# Fitting a nanobody to the sulfur carrier ThiS

A surface that mixes hydrophobic side chains, carboxylates and a glycine-rich tail asks several things of a binder at once. It has to cover the greasy parts without crowding them, find partners for the charges, and hold a stretch of backbone that offers little else to grip. The target here was such a surface on the thiamine biosynthesis protein ThiS from Desulfosarcina alkanivorans, and the binder was a nanobody.

Target sequence: MPGGVRGGGREAPLYSIGQLPLGAKIQGNGSVEETMDIQLNGRRTSVATGTTIGDLIRAKDLDPTTVVVERNLAIVASADWDRITLQGNDTLEILRFVGGG

Starting nanobody: QVQLQESGGGLVAAGGSLRLSCAASGNIYRILLMGWYRQAPGKERELVASILVDGSANYADSVKGRFTISRDNAKNTVYLAMASLKPEDTAVYYCAAIVRDRPPGGGYGLNAKQYWGQGTQVTVSS

Structure prediction before any mutation:
């Protein structure tokens, strides 16, 4: 049974997958490694200045063929991820299927 | 509200082919991701194939080379072409989609949700 819902979609909180564990936000010398805050899947997240979308996807070990990325509510194709540097106060959503084994 | 309706399941002999369809309807602004899961008796539901809005596809290892996922954006429909079917492909197949049901607004991305179809039975006889 697919989550016990029938006749329509069953919504699952997409943010359960979007609350991926965050590693240390600042490693070592903070004065060398400037950071900024973004909103990632509904949570304020510190990332190093200069981080691209591609860097973030790789850091979370996500398969590019399985995720949709929205930056500031616009879809960003995987071919563009390495060309887009995150900016402070960006809203980033990483969406993928949840449920199943 | 979004509804997903599967069709195309049935009984087929081993080595045969089936084509599943899943049409999405309701309040749809954009379908971000569509895919197929399956659940065999006594097993957990597993992702079989998925396809992104840009057409990039991903497959479970057990079906690579035999199954092909595709989508028709004009019809809000996803297909699963299944070839060289084996008895172990016997399962209920479920359509899944991540859908944004309204245009993006000032809030943080809260209108995208994952929906499920009701399932269609595929039975592969030996």
């Amino acid at each position: 049974m697919p989550g016990g819902v029938r006749g329509g979609g069953r919504e699952a909180p997409l943010y359960s997958i979007g609350q991926l564990p965050l590693g240390a936000k600042i490693q070592g010398n903070g004065s060398v490694e400037e950071t900024m805050d973004i909103q990632l899947n509904g949570r304020r997240t510190s990332v190093a200045t200069g981080t691209t979308i591609g860097d973030l996807i790789r850091a979370k070990d996500l398969d590019p063929t399985t995720v949709v990325v929205e930056r500031n509510l616009a879809i960003v194709a995987s071919a563009d991820w390495d060309r887009i540097t995150l900016q402070g106060n960006d809203t980033l959503e990483i969406l993928r299927f949840v449920g199943g084994g | 509200q979004v509804q997903l309706q599967e069709s195309g399941g049935g009984l087929v002999a081993a080595g045969g082919s089936l084509r599943l369809s899943c049409a999405a309807s309701g309040n749809i602004y954009r379908i971000l991701l569509m895919g197929w899961y399956r659940q065999a008796p006594g097993k957990e539901r597993e992702l079989v194939a998925s396809i992104l809005v840009d057409g990039s596809a991903n497959y479970a290892d057990s079906v690579k080379g035999r199954f092909t996922i595709s989508r028709d954006n004009a019809k809000n429909t996803v297909y699963l072409a299944m070839a060289s079917l084996k008895p172990e492909d016997t399962a209920v197949y479920y359509c899944a989609a991540i859908v944004r049901d309204r245009p993006p607004g000032g809030g943080y991305g809260l209108n995208a949700k994952q929906y499920w179809g009701q399932g269609t039975q595929v039975t592969v006889s030996s």

All structures and shifts in binding described here were computed, and none was measured. Residues are numbered sequentially along each chain, without an antibody numbering scheme.

In the starting model, the target's Phe97 lay among the nanobody's Leu33, Tyr37, Ser50, Ala96, Ile98 and Gln114. CDR1 reached the target's Val68 and Ile75, CDR2 ran along Thr65 to Val67, and CDR3 met Glu70 and Glu93. Each candidate was made from the best design at that point, called the parent, and compared with it.

## Candidate 1: L32A

The nanobody's Leu32, in CDR1, rested against the target's Val68, Glu70 and Ile75. With alanine there, predicted binding was stronger, and this candidate became the parent.

Ala32 kept only the contact with Val68, but its neighbours gained: Leu33 now reached the target's Val68 and Leu95, and Leu52 reached Thr66. The leucine had probably been propping the surfaces apart, so that trimming it let nearby side chains settle in.

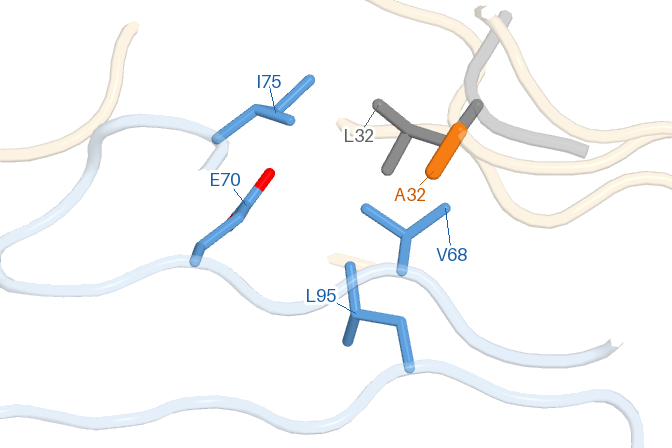
L32A beside the target's Val68, Glu70, Ile75 and Leu95, with the old side chain in gray, the new one in orange and target residues in blue. The close-ups each come from a single predicted structure, whose polar contacts are dashed; the discussion ignores those that don't recur across predictions.

## Candidate 2: I98H

Ile98, in CDR3, lay against the target's Leu95, Arg96 and Phe97. Histidine in its place made predicted binding much weaker.

The complex could no longer be modelled reliably, so the new contacts were unknown. A flat, polar imidazole was presumably a poor substitute for a branched hydrocarbon between a leucine and a phenylalanine.

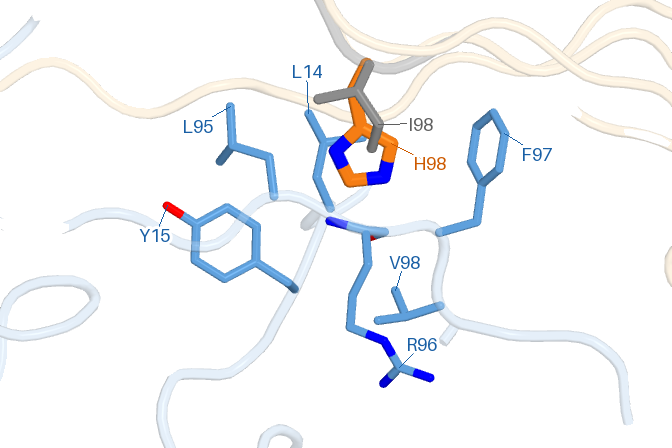
I98H laid onto the parent's pose, near the target's Leu95, Arg96 and Phe97.

## Candidate 3: A57N

Ala57, in CDR2, only grazed the target's Thr65. Changing it to asparagine left predicted binding essentially unchanged, and the parent was kept.

Asn57 was just as marginal a neighbour of Thr65, and the nanobody's Gln114 lost its packing against Val98. Position 57 seemed too peripheral for the amide to matter.

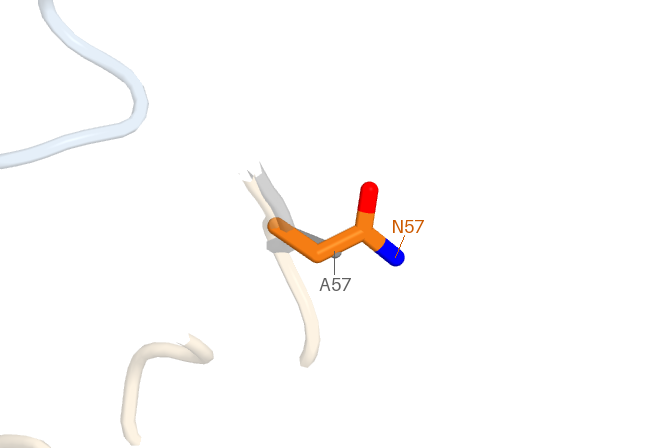
A57N, with no target residue close enough to be drawn.

## Candidate 4: R100S/Q114R

Both changes fell in CDR3. Arg100 formed salt bridges with the target's Glu70 and Glu93, while Gln114 lay against Phe97 and Val98 and hydrogen-bonded to the Val98 backbone. Predicted binding was far weaker for the pair.

No dependable pose emerged. Serine could not have bridged the glutamates, and the new arginine may have put an unwelcome charge near the target's Arg96, but the two effects could not be separated.

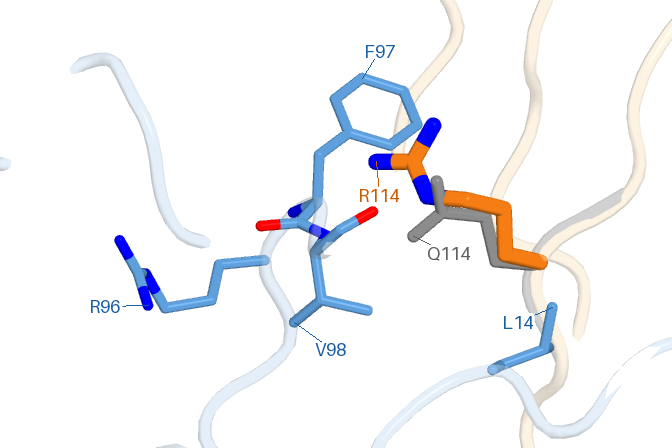
Q114R laid onto the parent's pose, near the target's Arg96, Phe97 and Val98.

## Candidate 5: K113P

Lys113, in CDR3, had no persistent contact with the target in this parent. Proline there weakened predicted binding sharply.

Pro113 made no lasting contact either, yet the nanobody shifted. Leu33 left the target's Leu95, Leu52 left Thr65, and Tyr37 lost its hydrogen bond to the Gly99 backbone. Proline restricts the main chain and lacks an amide hydrogen, so it may have distorted the base of CDR3.

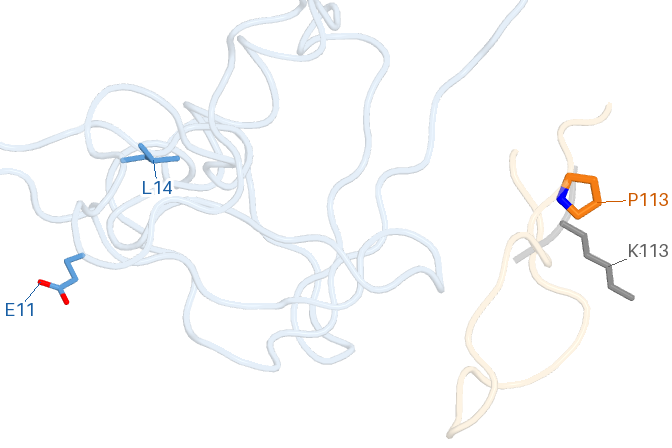
K113P, with the target's Glu11 and Leu14.

## Candidate 6: L33Y

Leu33, in CDR1, sat centrally against the target's Val68, Leu95, Arg96 and Phe97. The tyrosine variant had much weaker predicted binding.

Its placement on the target was uncertain. Most likely a long, rigid ring with a hydroxyl needing a partner did not fit the largely hydrophobic space that leucine filled.

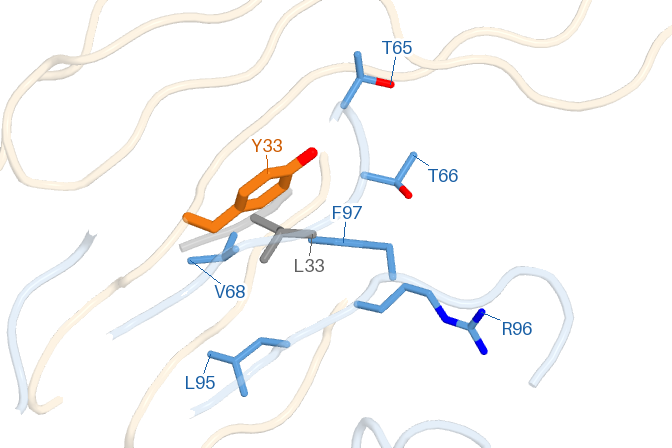
L33Y among the target's Val68, Leu95, Arg96 and Phe97.

## Candidate 7: G107L/Y108P

Gly107 and Tyr108 lay in the middle of CDR3, and neither touched the target consistently. Replacing them with leucine and proline strengthened predicted binding, and both changes were carried forward.

The new residues also made no sustained contact, and the only difference noted was that Gln114 stopped packing against the target's Val98. The contacts did not explain the gain. Removing a glycine and adding a proline could have stiffened the loop in a useful shape, though neither change was tested alone.

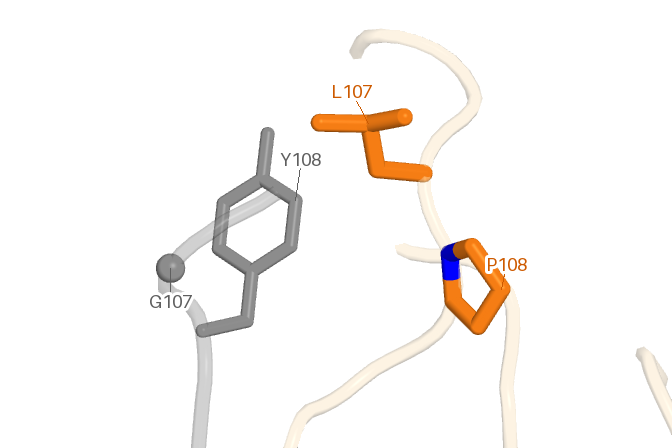
G107L/Y108P, with the parent laid onto the new pose and no target residue close enough to be drawn.

## Candidate 8: R100I

Here the nanobody's Arg100, paired with the target's Glu70 and Glu93, was changed on its own to isoleucine. Predicted binding came out weaker.

Ile100 found the target's Leu95, but the salt bridges were gone, the pose moved, and Tyr37 lost the hydrogen bond it had been making to the Val98 backbone. Hydrophobic packing apparently could not make up for leaving the carboxylates without their cation.

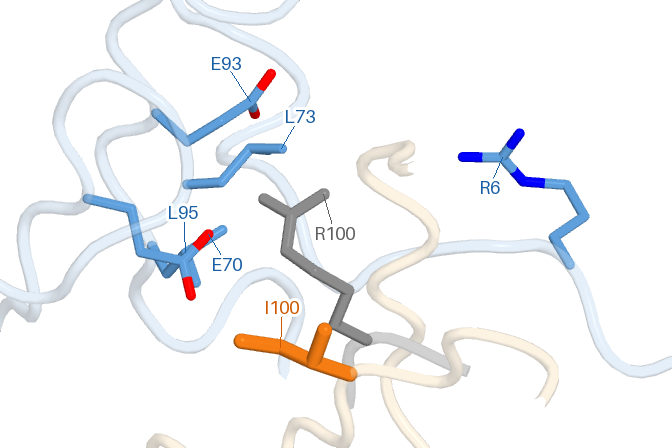
R100I near the target's Glu70, Leu73, Glu93 and Leu95.

## Candidate 9: N111E/Q114K

In CDR3, Asn111 had no regular partner on the target, while Gln114 touched Phe97 and hydrogen-bonded to the Val98 backbone. Together these changes gave far weaker predicted binding.

The model did not settle on a trustworthy arrangement. This was another large loss with a cation at position 114, which suggested that neutral glutamine suited the spot. Each time, however, a second change could have been responsible.

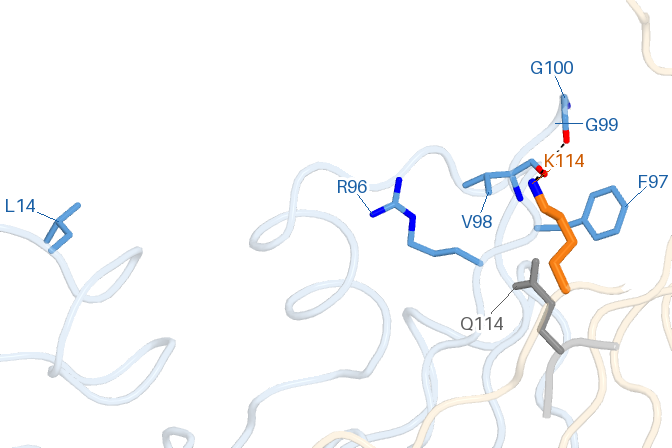
Q114K beside the target's Arg96, Phe97, Val98 and Gly99.

## Candidate 10: A96F

The nanobody's Ala96, at the start of CDR3, touched the target's Phe97. With phenylalanine in that position, predicted binding was much weaker.

Phe96 still met Phe97, but the nanobody was displaced. Tyr37 gained contact with the target's Gly99, and Leu52 with Ile75 and Ala77, while CDR1 suffered: Arg30 left Ile75, Ala32 left Val68 and Leu33 left Leu95. The small alanine had probably been leaving room for the target's ring.

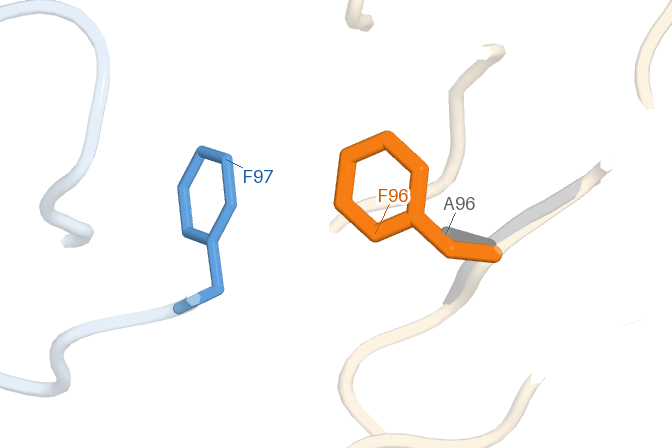
A96F and the target's Phe97, with the parent laid onto the new pose.

## Candidate 11: L52Y

Leu52, in CDR2, lay along the target's Thr65, Thr66, Val67 and Val68. Tyrosine there brought a steep fall in predicted binding.

There was no reliable pose to inspect. The phenol ring was plausibly too large to lie against this run of short, branched side chains.

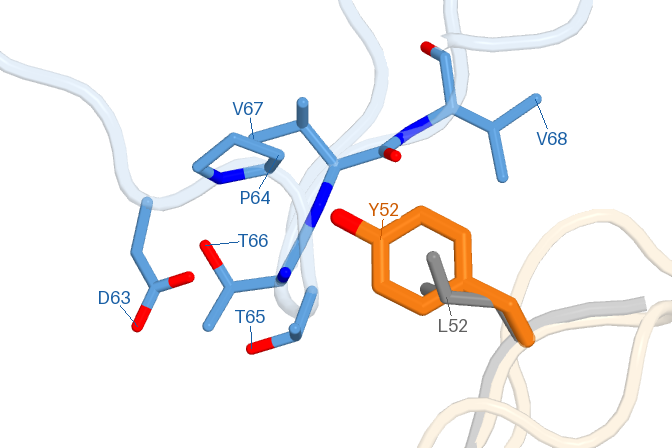
L52Y laid onto the parent's pose, along the target's Thr65, Thr66, Val67 and Val68.

## Candidate 12: A96L/R100V

This candidate altered both Ala96, which touched the target's Phe97, and Arg100, which paired with Glu70 and Glu93. Predicted binding was far weaker.

The nanobody could not be placed with confidence. Added bulk at 96 and loss of the charge at 100 had each been unfavourable alone, so both may have contributed.

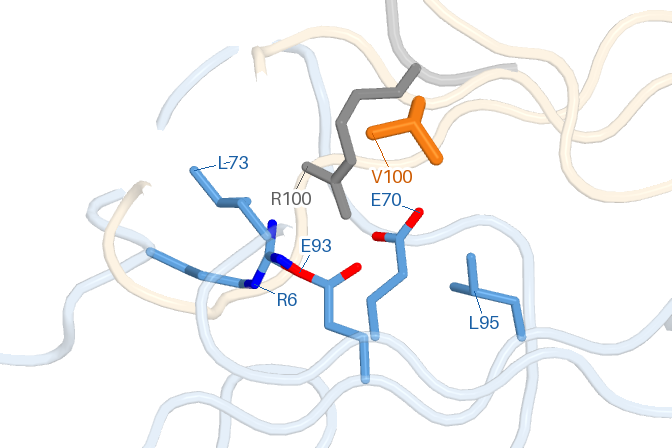
R100V laid onto the parent's pose, near the target's Glu70, Leu73, Glu93 and Leu95.

## Candidate 13: M34I

Met34, in CDR1, made only glancing contact with the target's Phe97. Isoleucine gave weaker predicted binding.

Ile34 remained at the fringe of Phe97, but the pose shifted. Val53 gained contact with the target's Ile75, while hydrogen bonds from Tyr37 to the Val98 backbone and from Asn58 to Asp63 were lost. This position usually points into the nanobody's core, so a branched side chain may have disturbed the support beneath the binding face.

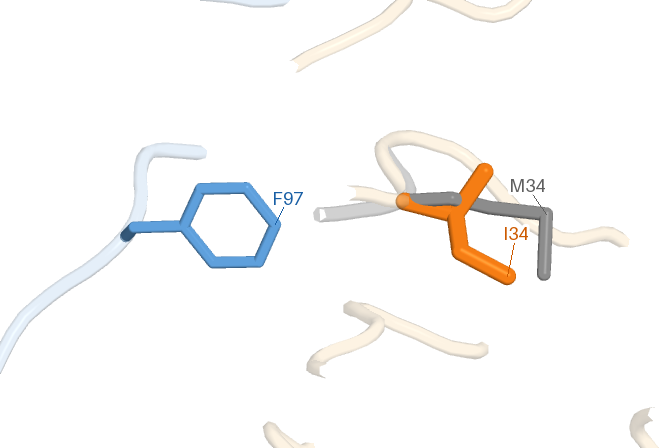
M34I and the target's Phe97.

## Candidate 14: G35M/K113G

Gly35, at the end of CDR1, just brushed the target's Phe97, and in this parent Lys113 touched Glu11. The double change weakened predicted binding greatly.

No convincing complex was obtained. Methionine may have filled space that Phe97 needed, and glycine may have loosened the base of CDR3, but the loss could not be assigned to either.

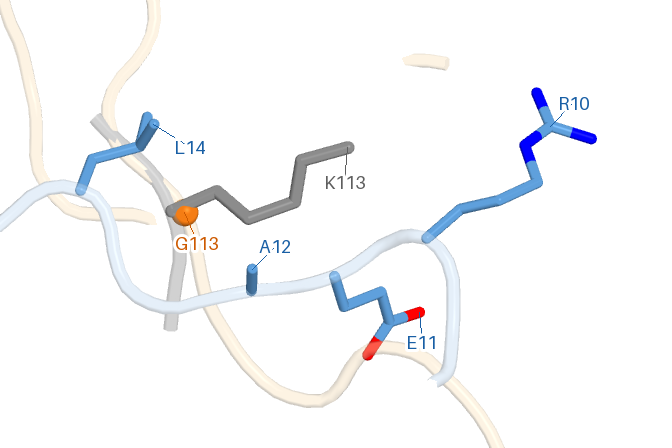
K113G laid onto the parent's pose, near the target's Arg10, Glu11, Ala12 and Leu14.

## Candidate 15: D101L

Asp101 followed Arg100 in CDR3 and had no lasting contact with the target. Predicted binding was stronger with leucine, and this became the new parent.

Leu101 did not engage the target either, but the pose adjusted. The nanobody's Arg30 now packed against Glu70, and the backbone of Ala112 hydrogen-bonded to Glu93, although Asn58 lost its bond to Asp63. Removing a negative charge may have eased the approach to the glutamates, or the leucine may have reshaped the loop.

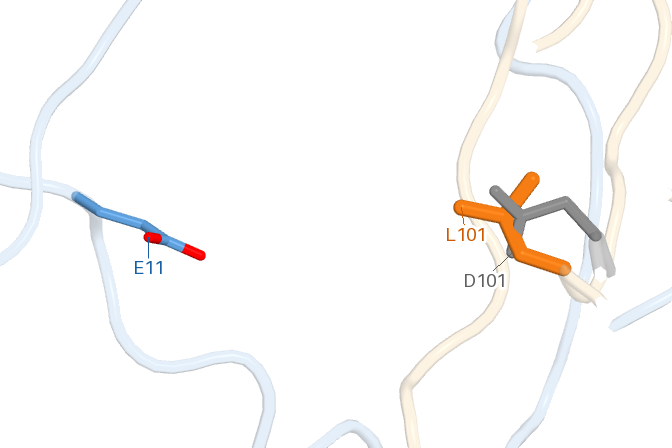
D101L, with the target's Glu11.

## Candidate 16: N58K

Asn58, in CDR2, hydrogen-bonded to the target's Thr65 and rested on Thr66. Lysine made no appreciable difference to predicted binding, so asparagine stayed.

Lys58 kept the Thr66 contact and traded the hydrogen bond for a salt bridge with Asp63. The exchange looked roughly even, perhaps because water competes well for charges at the rim of an interface.

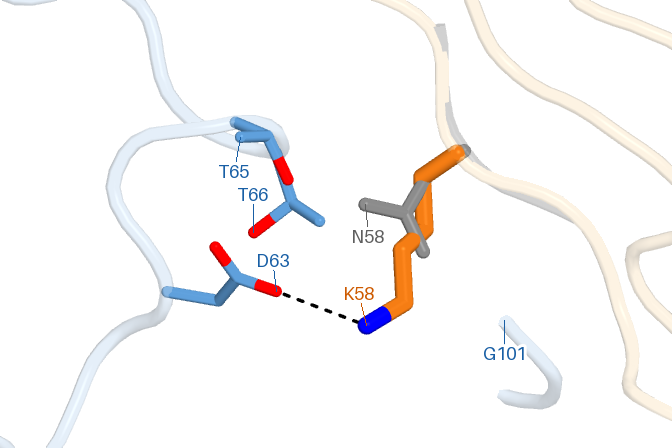
N58K near the target's Asp63, Thr65 and Thr66.

## Candidate 17: L52Y

Tyrosine was now tried in the parent carrying D101L, where Leu52 still lay along the target's Thr65 to Val68. Predicted binding was once more far weaker.

Again the pose was unreliable. The adjustment that came with D101L had apparently made no room for the ring.

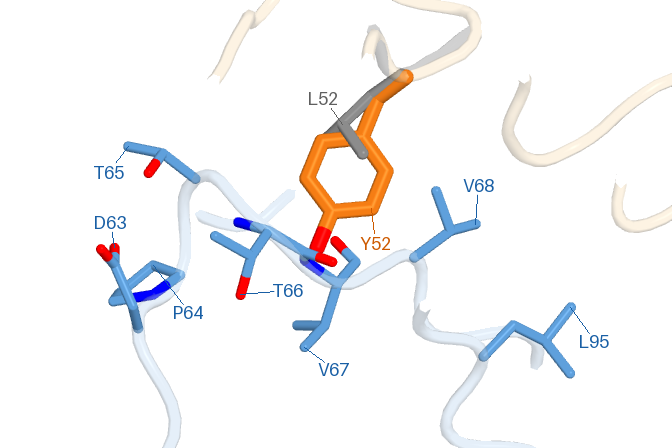
L52Y laid onto the parent's pose, near the target's Thr65 to Val68 and Leu95.

## Candidate 18: L52S

The same leucine, with its contacts from the target's Thr65 to Val68, was next changed to serine. This weakened predicted binding, though less drastically than tyrosine had.

Ser52 scarcely reached Val68. Leu33 left the target's Leu95, Leu47 left Phe97, and Ala112 lost its bond to Glu93. In return, Val53 met Ile75 and Gln114 hydrogen-bonded to the Val98 backbone. With serine seemingly too small and tyrosine too large, the position appeared to suit a medium-sized aliphatic residue.

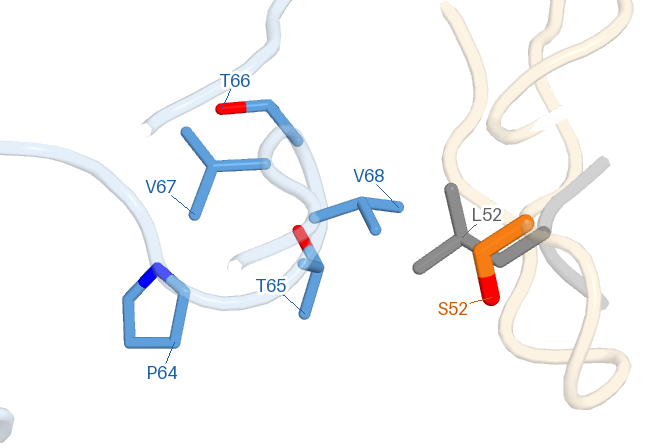
L52S along the target's Pro64, Thr65, Thr66, Val67 and Val68.

## The resulting design

The best design overall was candidate 15, carrying L32A/D101L/G107L/Y108P. Its predicted binding was far stronger than that of the starting nanobody, and its interface was modelled with confidence.

Final nanobody: QVQLQESGGGLVAAGGSLRLSCAASGNIYRIALMGWYRQAPGKERELVASILVDGSANYADSVKGRFTISRDNAKNTVYLAMASLKPEDTAVYYCAAIVRLRPPGGLPGLNAKQYWGQGTQVTVSS

Of the changed residues, only Ala32 made steady contact with the target. The gains seemed to come mostly from letting existing side chains sit better.

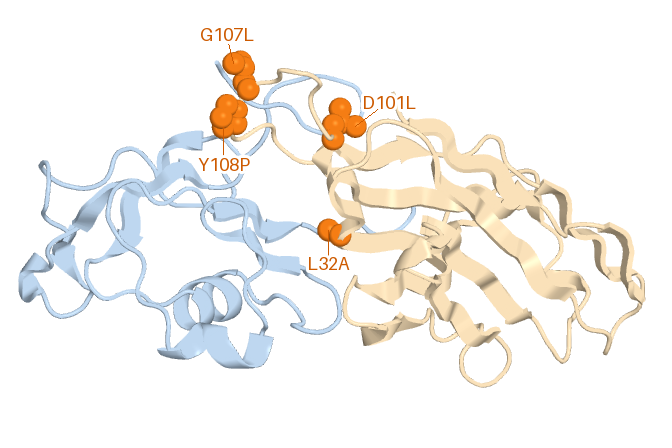
The whole final complex, with the target in pale blue, the nanobody in pale orange and the side chains that differ from the start as orange spheres.

## What this target asks of a binder

The predictions favored a close-fitting, largely hydrophobic seat for the target's Phe97, formed by the nanobody's Leu33, Tyr37, Leu47, Ser50, Ala96, Ile98 and Gln114. Within it they favored aliphatic residues at 33 and 98, which also covered Leu95, and a small one at 96. Against the target's Val68, alanine was preferred to leucine at 32, while leucine was the best residue tried at 52.

The target's Glu70 and Glu93 called for a positive partner, supplied by Arg100, with Arg30 also pairing with Glu70 in the final model. Tyr37 held the backbone of the tail at Val98. In the exposed part of CDR3, the predictions favored leucine over aspartate at 101 and the Leu107/Pro108 pair, while 57 and 58 tolerated the polar changes tried.

They argued against rings at 33, 52, 96 and 98, serine at 52, loss of the charge at 100, isoleucine at 34 and proline at 113. Bulk at 35 and a cation at 114 were also suspect, although both were seen only alongside other changes.